Biochemist: The target is cell division protein ZapA from a Poribacteria bacterium: MDKKSIKVEIYGAQYTLRASDEDEMKVRKVAQLVDRIMKEIKSRTGYDSPANLAILAALNIADQLYDSQEQFEKIARRLIDNLDRVLTTTS

The starting binder is a nanobody, numbered sequentially along its chain: DVQLQASGGGSVQAGGSLRLSCVASQNIYRFLSLGWYRQVPGSQRERVALIGIGKITYAGSVEGRFTISRDNAKNSIYLQMNNLKPEDSAVYYCRALDLGIYWGQGTQVTVSS

Folding the sequences together gives this model.
Amino acid sequence: MDKKSIKVEIYGAQYTLRASDEDEMKVRKVAQLVDRIMKEIKSRTGYDSPANLAILAALNIADQLYDSQEQFEKIARRLIDNLDRVLTTTS
Amino acid sequence: DVQLQASGGGSVQAGGSLRLSCVASQNIYRFLSLGWYRQVPGSQRERVALIGIGKITYAGSVEGRFTISRDNAKNSIYLQMNNLKPEDSAVYYCRALDLGIYWGQGTQVTVSS
């Protein structure tokens, strides 16, 4: 059996992910990273929506992942377009 | 709208140092990332140094020679560039990210052999 269900907690919510035994530790580490980033963004910005915090965490990770601004902007446009409009009233 | 004003570029001999400054028109504490990028003609803007959430990232070619820093009280970020090489010659841009992407005007760095 190559894949199993792995439960992780991110910003107070549980998610079930499918991963191989080889990948289990990586999946848990990535979940911990996302959780930590979301909590820090909440602390800095006061944004309350977990969905919007997740999108902002994804922006932060993508920004560090891509060396080229062009590559980053392709992902960033999609992520920013998905933000809840309520963020404009809480920032 | 966020405005960024970059300064500190110039001409130096190889081995020299420069310090770039970037002043923001708004509080910089709330940005997801603050960084410096550089561009040579015909290429894309490439990340040089980035202060992200919980991590500072440098391009491999500048690690150990360049240091990014921030001063929230002055709404400023800095790039200290030591042991400069001709390959570091470029237009340098500061950039901030939150709900948008904001760029400063470029500042030219020229390093001669």
């Amino acid at each position: 059996m190559d894949k199993k269900s792995i439960k992780v907690e991110i910003y107070g919510a549980q998610y079930t992910l499918r991963a191989s035994d080889e990948d289990e530790m990586k999946v848990r580490k990535v979940a911990q990273l996302v959780d930590r980033i979301m909590k820090e963004i909440k602390s800095r910005t006061g944004y309350d929506s977990p969905a919007n915090l997740a999108i902002l965490a994804a922006l932060n990770i993508a920004d560090q992942l891509y060396d080229s601004q062009e590559q980053f902007e392709k992902i960033a446009r999609r992520l920013i377009d998905n933000l809840d409009r309520v963020l404009t009233t809480t920032s | 709208d966020v405005q960024l004003q970059a300064s500190g570029g110039g001409s130096v001999q190889a081995g020299g140092s420069l310090r770039l400054s970037c002043v923001a028109s708004q509080n910089i504490y709330r940005f997801l990332s603050l960084g410096w990028y550089r561009q040579v003609p015909g290429s894309q803007r490439e990340r040089v140094a980035l202060i992200g959430i919980g991590k500072i990232t440098y391009a491999g070619s500048v690690e150990g020679r360049f240091t990014i820093s921030r001063d929230n009280a002055k709404n400023s970020i800095y790039l200290q560039m030591n042991n400069l090489k001709p390959e570091d010659s470029a237009v340098y841009y500061c950039r901030a990210l939150d709900l948008g992407i904001y760029w400063g005007q470029g500042t030219q760095v020229t390093v001669s052999s």

Structural biologist: Every structure and binding effect here is computed, and none is measured.

Biochemist: What does Lys55Arg + Asp98Phe do to the nanobody?

Structural biologist: Lys55 in CDR2 rests against the target's Gln64, while Asp98 in CDR3 has no lasting contact. Predicted binding is unchanged, so neither change is kept. Arginine preserves the charge and contact, and Phe98 only grazes the target's Thr45 and Tyr47, probably too lightly to matter.

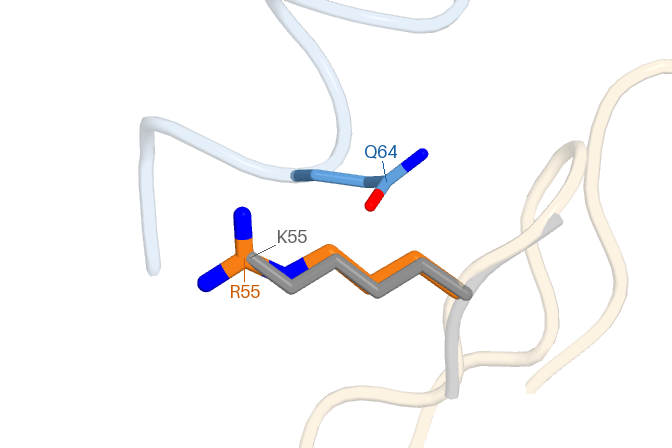
Lys55Arg beside the target's Gln64, with the old side chain gray, the new one orange and target residues blue. Each close-up shows one of several predicted models, with close polar atoms joined by dashes; the text follows the consensus of the predictions, so the two can differ.

Biochemist: How does Leu97Tyr fare?

Structural biologist: Leu97 in CDR3 lies against the target's Asp63 and Phe72. The change brings a predicted loss and is dropped. Tyrosine keeps both contacts and adds hydrogen bonds to the backbone of target Leu59 and Asn60, so the contacts don't explain it. Perhaps the ring is too bulky.

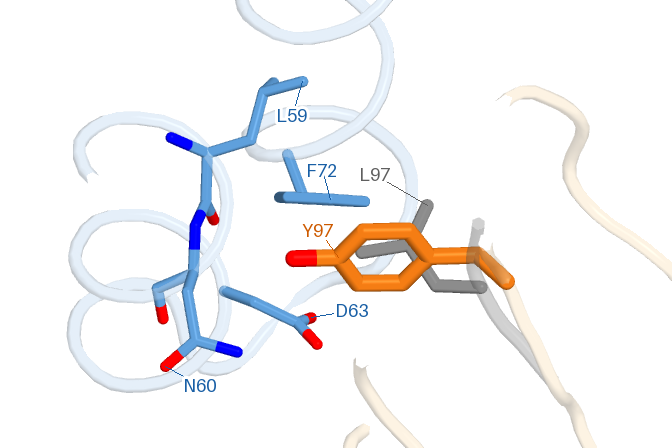
Leu97Tyr with the target's Leu59, Asn60, Asp63 and Phe72.

Biochemist: And Leu50Ile?

Structural biologist: Leu50 in CDR2 sits against the target's Asp63 and Gln64. Predicted binding holds steady, and leucine stays. Isoleucine covers the same residues, suggesting that either hydrophobic shape fits.

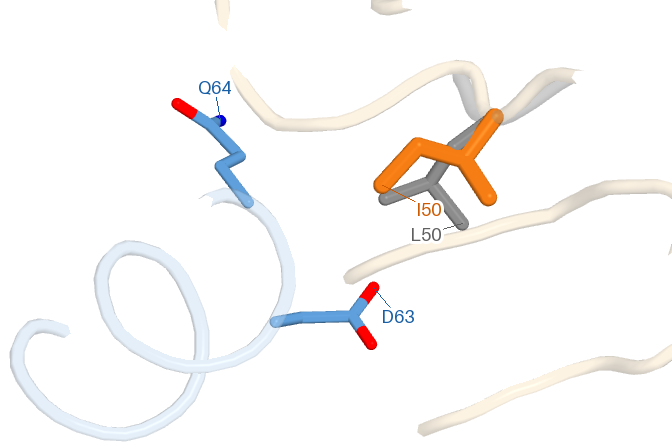
Leu50Ile beside the target's Asp63 and Gln64.

Biochemist: What about Leu99Tyr?

Structural biologist: Leu99 in CDR3 brushes the target's Tyr47, Leu56, Ile80, Leu83 and Leu87. There is no predicted gain or loss, and the starting design stands. Tyrosine merely skims target Ile80, Leu83 and Thr88, apparently trading one loose fit for another.

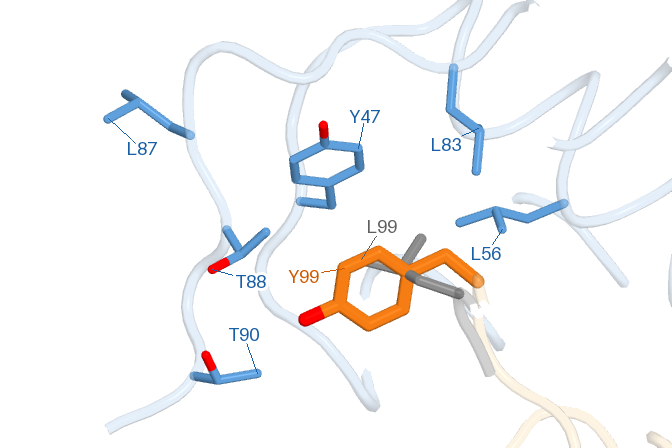
Leu99Tyr with target residues including Tyr47, Leu56, Leu83 and Thr88.

Biochemist: What comes of Ile53Leu + Arg95Phe?

Structural biologist: Ile53 in CDR2 nestles against the target's Ile37, Glu40, Ile41 and Asn60, and its backbone hydrogen-bonds to Asn60. Arg95 in CDR3 forms a salt bridge with target Asp63 and a hydrogen bond with Gln69. The predicted loss is large, and the pair is discarded. The variant cannot be placed reliably on the target. Phenylalanine can make neither of arginine's polar links, though either change could be responsible.

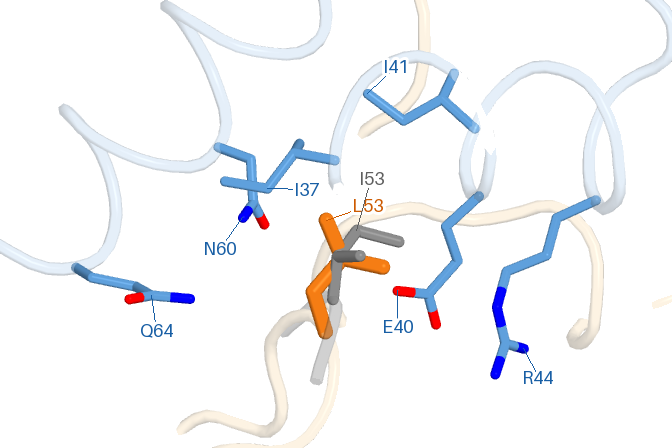
Ile53Leu with target residues including Ile37, Glu40, Ile41 and Asn60.

Biochemist: And Arg30Tyr + Ile53Leu?

Structural biologist: Arg30 in CDR1 only grazes the target's Arg44 and Thr45, while Ile53 has its patch around target Ile37 and Ile41. Predicted binding is reduced, again with an uncertain pose, and neither change stays. Both pairs containing Leu53 lose, hinting that isoleucine's branching matters, though neither isolates it.

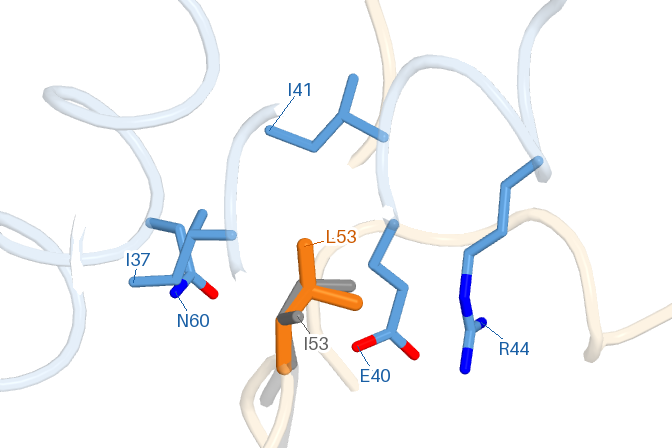
Ile53Leu with the target's Ile37, Glu40, Ile41, Arg44 and Asn60.

Biochemist: How about Leu50Lys + Leu99Val?

Structural biologist: Leu50 covers the target's Asp63 and Gln64, and Leu99 loosely meets the target's hydrophobic patch around Leu83. This is a predicted loss, so both leucines remain. Lys50 gains a salt bridge with target Asp63, and Val99 settles against target Tyr47 and Leu83. However, the binder's framework Arg47 loses its hydrogen bonds to the target backbone at Asp63, Gln64 and Tyr66. Lysine may be competing with it.

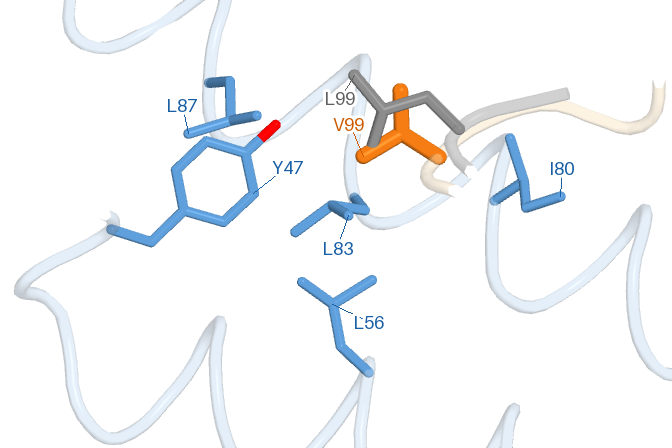
Leu99Val with the target's Tyr47, Leu56, Ile80, Leu83 and Leu87.

Biochemist: What does Arg95Pro do?

Structural biologist: Arg95 links the binder to the target's Asp63 and Gln69. Predicted binding is sharply reduced, and arginine stays. No reliable pose emerges. Losing the charge and hydrogen bond is a likely cause, though proline may also distort the base of CDR3.

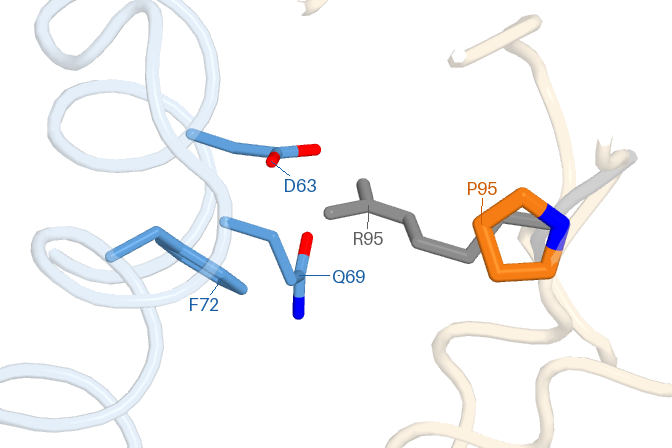
Arg95Pro laid onto the earlier design's pose, with the target's Asp63, Gln69 and Phe72.

Biochemist: What happens with Gly54Tyr + Gly100Asp?

Structural biologist: Neither Gly54 in CDR2 nor Gly100 in CDR3 has a stable target contact. The pair gives a predicted gain and becomes the best design so far. Tyr54 lies against the target's Leu33, Ile37, Ile61 and Gln64, while Asp100 stays free. The binder also gains hydrogen bonds from Thr57 and the Lys55 backbone to target Gln64, and from the Leu32 backbone to target Asn60. Covering hydrophobic surface with a ring plausibly helps, but the two changes aren't separated.

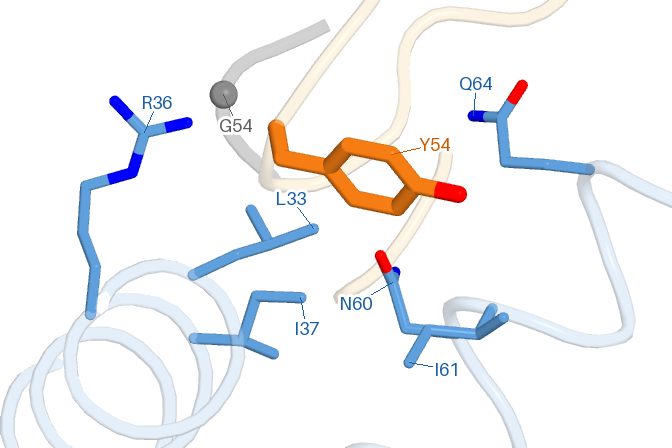
Gly54Tyr with target residues including Leu33, Ile37, Ile61 and Gln64.

Biochemist: From there, what about Tyr54Val + Leu97Tyr?

Structural biologist: Tyr54 spans the patch just described, and Leu97 now leans on the target's Phe72. Predicted binding is reduced, and both changes are dropped. Val54 reaches target Leu33 and Ile37 but misses Ile61 and Gln64, while Tyr97 meets target Leu59 and Phe72. Valine may be too short, but Tyr97 already brought a predicted loss alone.

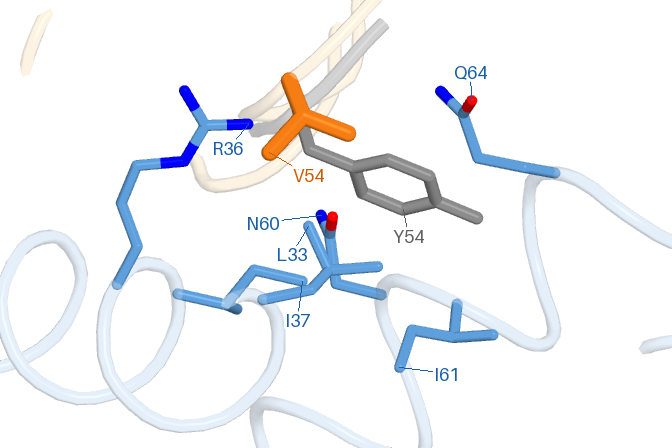
Tyr54Val with target residues including Leu33, Ile37, Ile61 and Gln64.

Biochemist: And Gly52Asn + Leu97Ala?

Structural biologist: Gly52 in CDR2 lightly touches the target's Asn60 and Gln64, and Leu97 contacts target Phe72. The result is a predicted loss, so neither is adopted. Asn52 hydrogen-bonds to both its target neighbors, but Ala97 has no lasting contact, and the binder's Ile101 leaves target Glu73. The lost packing may outweigh the new bonds.

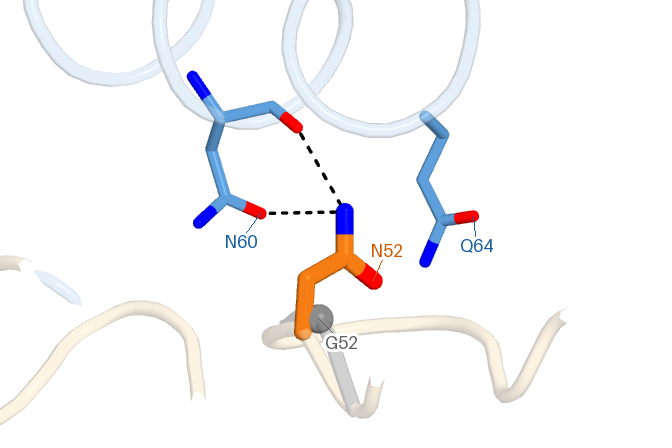
Gly52Asn beside the target's Asn60 and Gln64.

Biochemist: How does Leu50Gln + Lys55Thr turn out?

Structural biologist: Leu50 rests on the target's Asp63 and Gln64. Lys55 also lies against Gln64 and bonds to it through its backbone. A large predicted loss rules the pair out. Gln50 swaps packing for a hydrogen bond to Asp63, and Thr55 hardly reaches Gln64. The binder's Ile53 also loses target Ile37 and its bond to Asn60, suggesting that CDR2 sits less snugly.

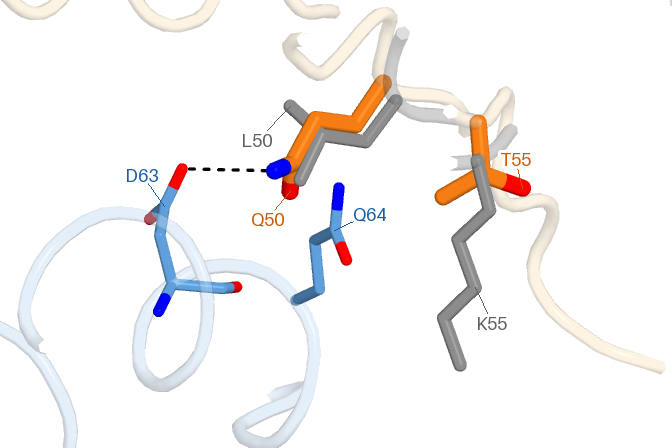
Leu50Gln + Lys55Thr beside the target's Asp63 and Gln64.

Biochemist: What about Tyr29Lys + Leu97Ile?

Structural biologist: Tyr29 in CDR1 lies against the target's Arg44, and Leu97 against its Phe72. Predicted binding is improved, making this the best design so far. Lys29 only brushes Arg44, and Ile97 keeps the Phe72 contact. Those contacts don't account for the gain, and neither change can be credited alone.

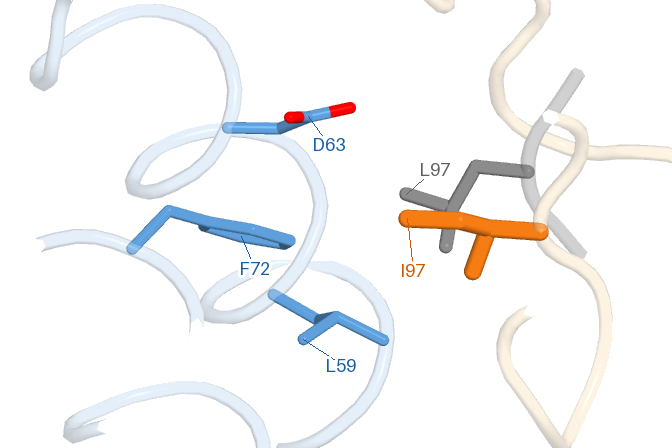
Leu97Ile with the target's Leu59, Asp63 and Phe72.

Biochemist: And Ile28Val + Ile97Ala on that design?

Structural biologist: Ile28 in CDR1 has no persistent target contact, while Ile97 meets the target's Phe72. Predicted binding is greatly reduced, so both isoleucines stay. The pose is unreliable. Alanine is probably too small to reach Phe72, although Val28 could also unsettle CDR1.

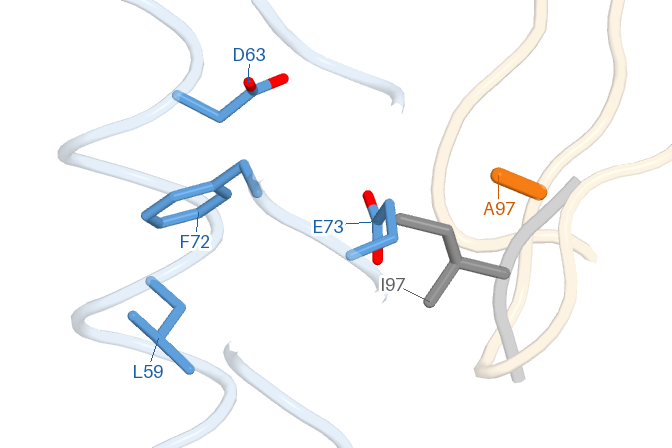
Ile97Ala with the target's Leu59, Asp63, Phe72 and Glu73.

Biochemist: What does Gly52Asn do by itself?

Structural biologist: Gly52 still just skims the target's Asn60 and Gln64. Predicted binding is unchanged, and glycine is retained. Asparagine packs against and hydrogen-bonds to both, perhaps only repaying the cost of shedding water. This points to Ala97 as the likelier liability in the earlier round with Asn52.

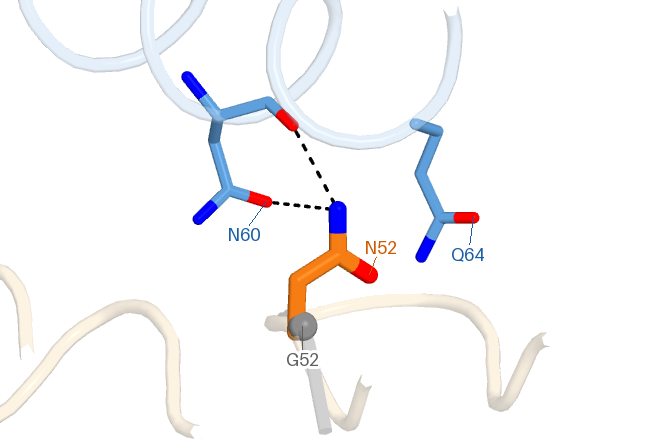
Gly52Asn with the target's Asn60 and Gln64.

Biochemist: How about Leu99Gly?

Structural biologist: In the best design so far, Leu99 presses against the target's Tyr47, Leu56 and Leu83. The change yields a predicted gain and is carried forward. Gly99 only grazes target Leu56, Ile80 and Leu83, so contacts offer no explanation. Glycine's flexibility may let CDR3 bend more comfortably.

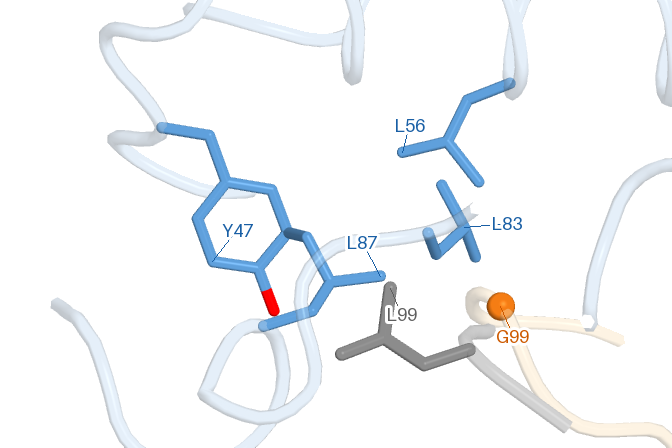
Leu99Gly with the target's Tyr47, Leu56, Leu83 and Leu87.

Biochemist: What follows from Phe31Tyr + Tyr54Phe?

Structural biologist: Phe31 in CDR1 bonds through its backbone to the target's Arg44, and Tyr54 covers target Leu33, Ile37, Ile61 and Gln64. The predicted loss is large, and the pair is set aside. Tyr31 keeps its bond, but Phe54 trades Ile61 and Gln64 for target Arg36. The binder's Ile53 loses target Ile37 and its Asn60 bond, and Thr57 loses its Gln64 bond. Tyr54's hydroxyl may help position CDR2, though Tyr31 could contribute to the loss.

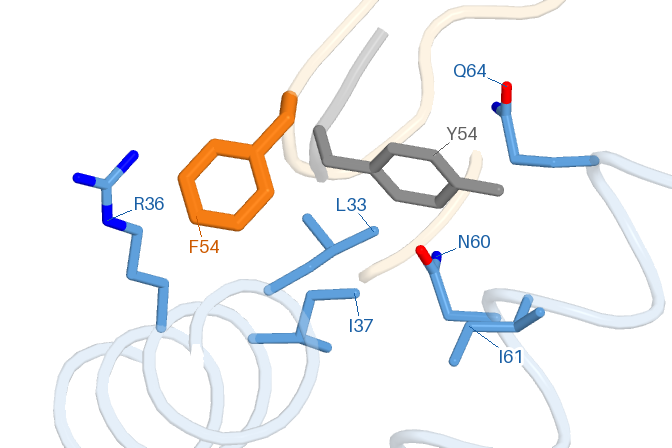
Tyr54Phe with target residues including Leu33, Arg36, Ile37, Ile61 and Gln64.

Biochemist: And Phe31Glu + Ile53Gln?

Structural biologist: Phe31 has its backbone bond to the target's Arg44, and Ile53 fits against target Ile37, Glu40, Ile41 and Asn60. Predicted binding is strongly reduced, so neither is kept. Glu31 scarcely meets Arg44 despite the opposite charge. Gln53 bonds to Arg44 but sets a polar group against the target's isoleucines, a likely mismatch. The binder's Arg95 also loses its bond to target Gln69.

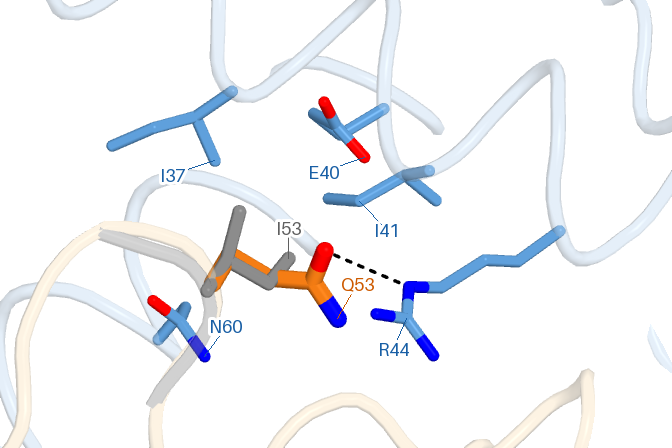
Ile53Gln with the target's Ile37, Glu40, Ile41, Arg44 and Asn60.

Biochemist: What about Leu50Met + Arg95Gly?

Structural biologist: Both Leu50 and Arg95 meet the target's Asp63, with Leu50 also reaching Gln64 and Arg95 reaching Gln69. This brings a large predicted loss and is discarded. There is no dependable pose. Every variant lacking Arg95 fares similarly, so its removal is the likelier cause.

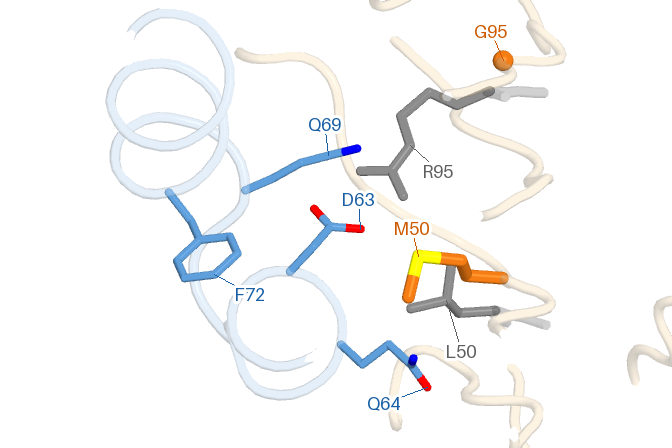
Leu50Met + Arg95Gly with the target's Asp63, Gln64, Gln69 and Phe72.

Biochemist: Which design is best overall?

Structural biologist: The one carrying Tyr29Lys + Gly54Tyr + Leu97Ile + Leu99Gly + Gly100Asp. It shows a large predicted gain over the start, with moderate confidence in its interface.

Its sequence is: DVQLQASGGGSVQAGGSLRLSCVASQNIKRFLSLGWYRQVPGSQRERVALIGIYKITYAGSVEGRFTISRDNAKNSIYLQMNNLKPEDSAVYYCRAIDGDIYWGQGTQVTVSS

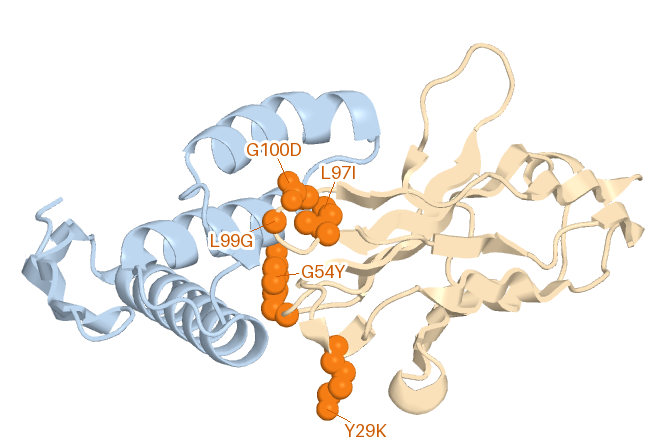
The final complex, with the target pale blue, the binder pale orange and side chains that differ from the start as orange spheres.

Biochemist: What does this target want from a binder?

Structural biologist: The predictions favor arginine at binder position 95, facing the target's Asp63 and Gln69. They favor hydrophobic cover from Ile53 and Tyr54 over the target's Leu33, Ile37, Ile41 and Ile61, and leucine or isoleucine at binder positions 50 and 97, against target Gln64 and Phe72 respectively. Binder position 99 does best as glycine.

The modelled interface also rests on binder residues that are never varied: Arg47 holds target Asp67 and the nearby backbone, Leu32 covers target Ile41 and Leu56, and Tyr37 and Trp103 meet target Gln69.

The predictions argue against replacing the binder's Arg95 or putting tyrosine at 97. Less firmly, since these changes come in pairs, they disfavor alanine at 97, polar side chains at 50 or 53, leucine at 53, and valine or phenylalanine at 54. Extra hydrogen bonds alone do not ensure a predicted gain.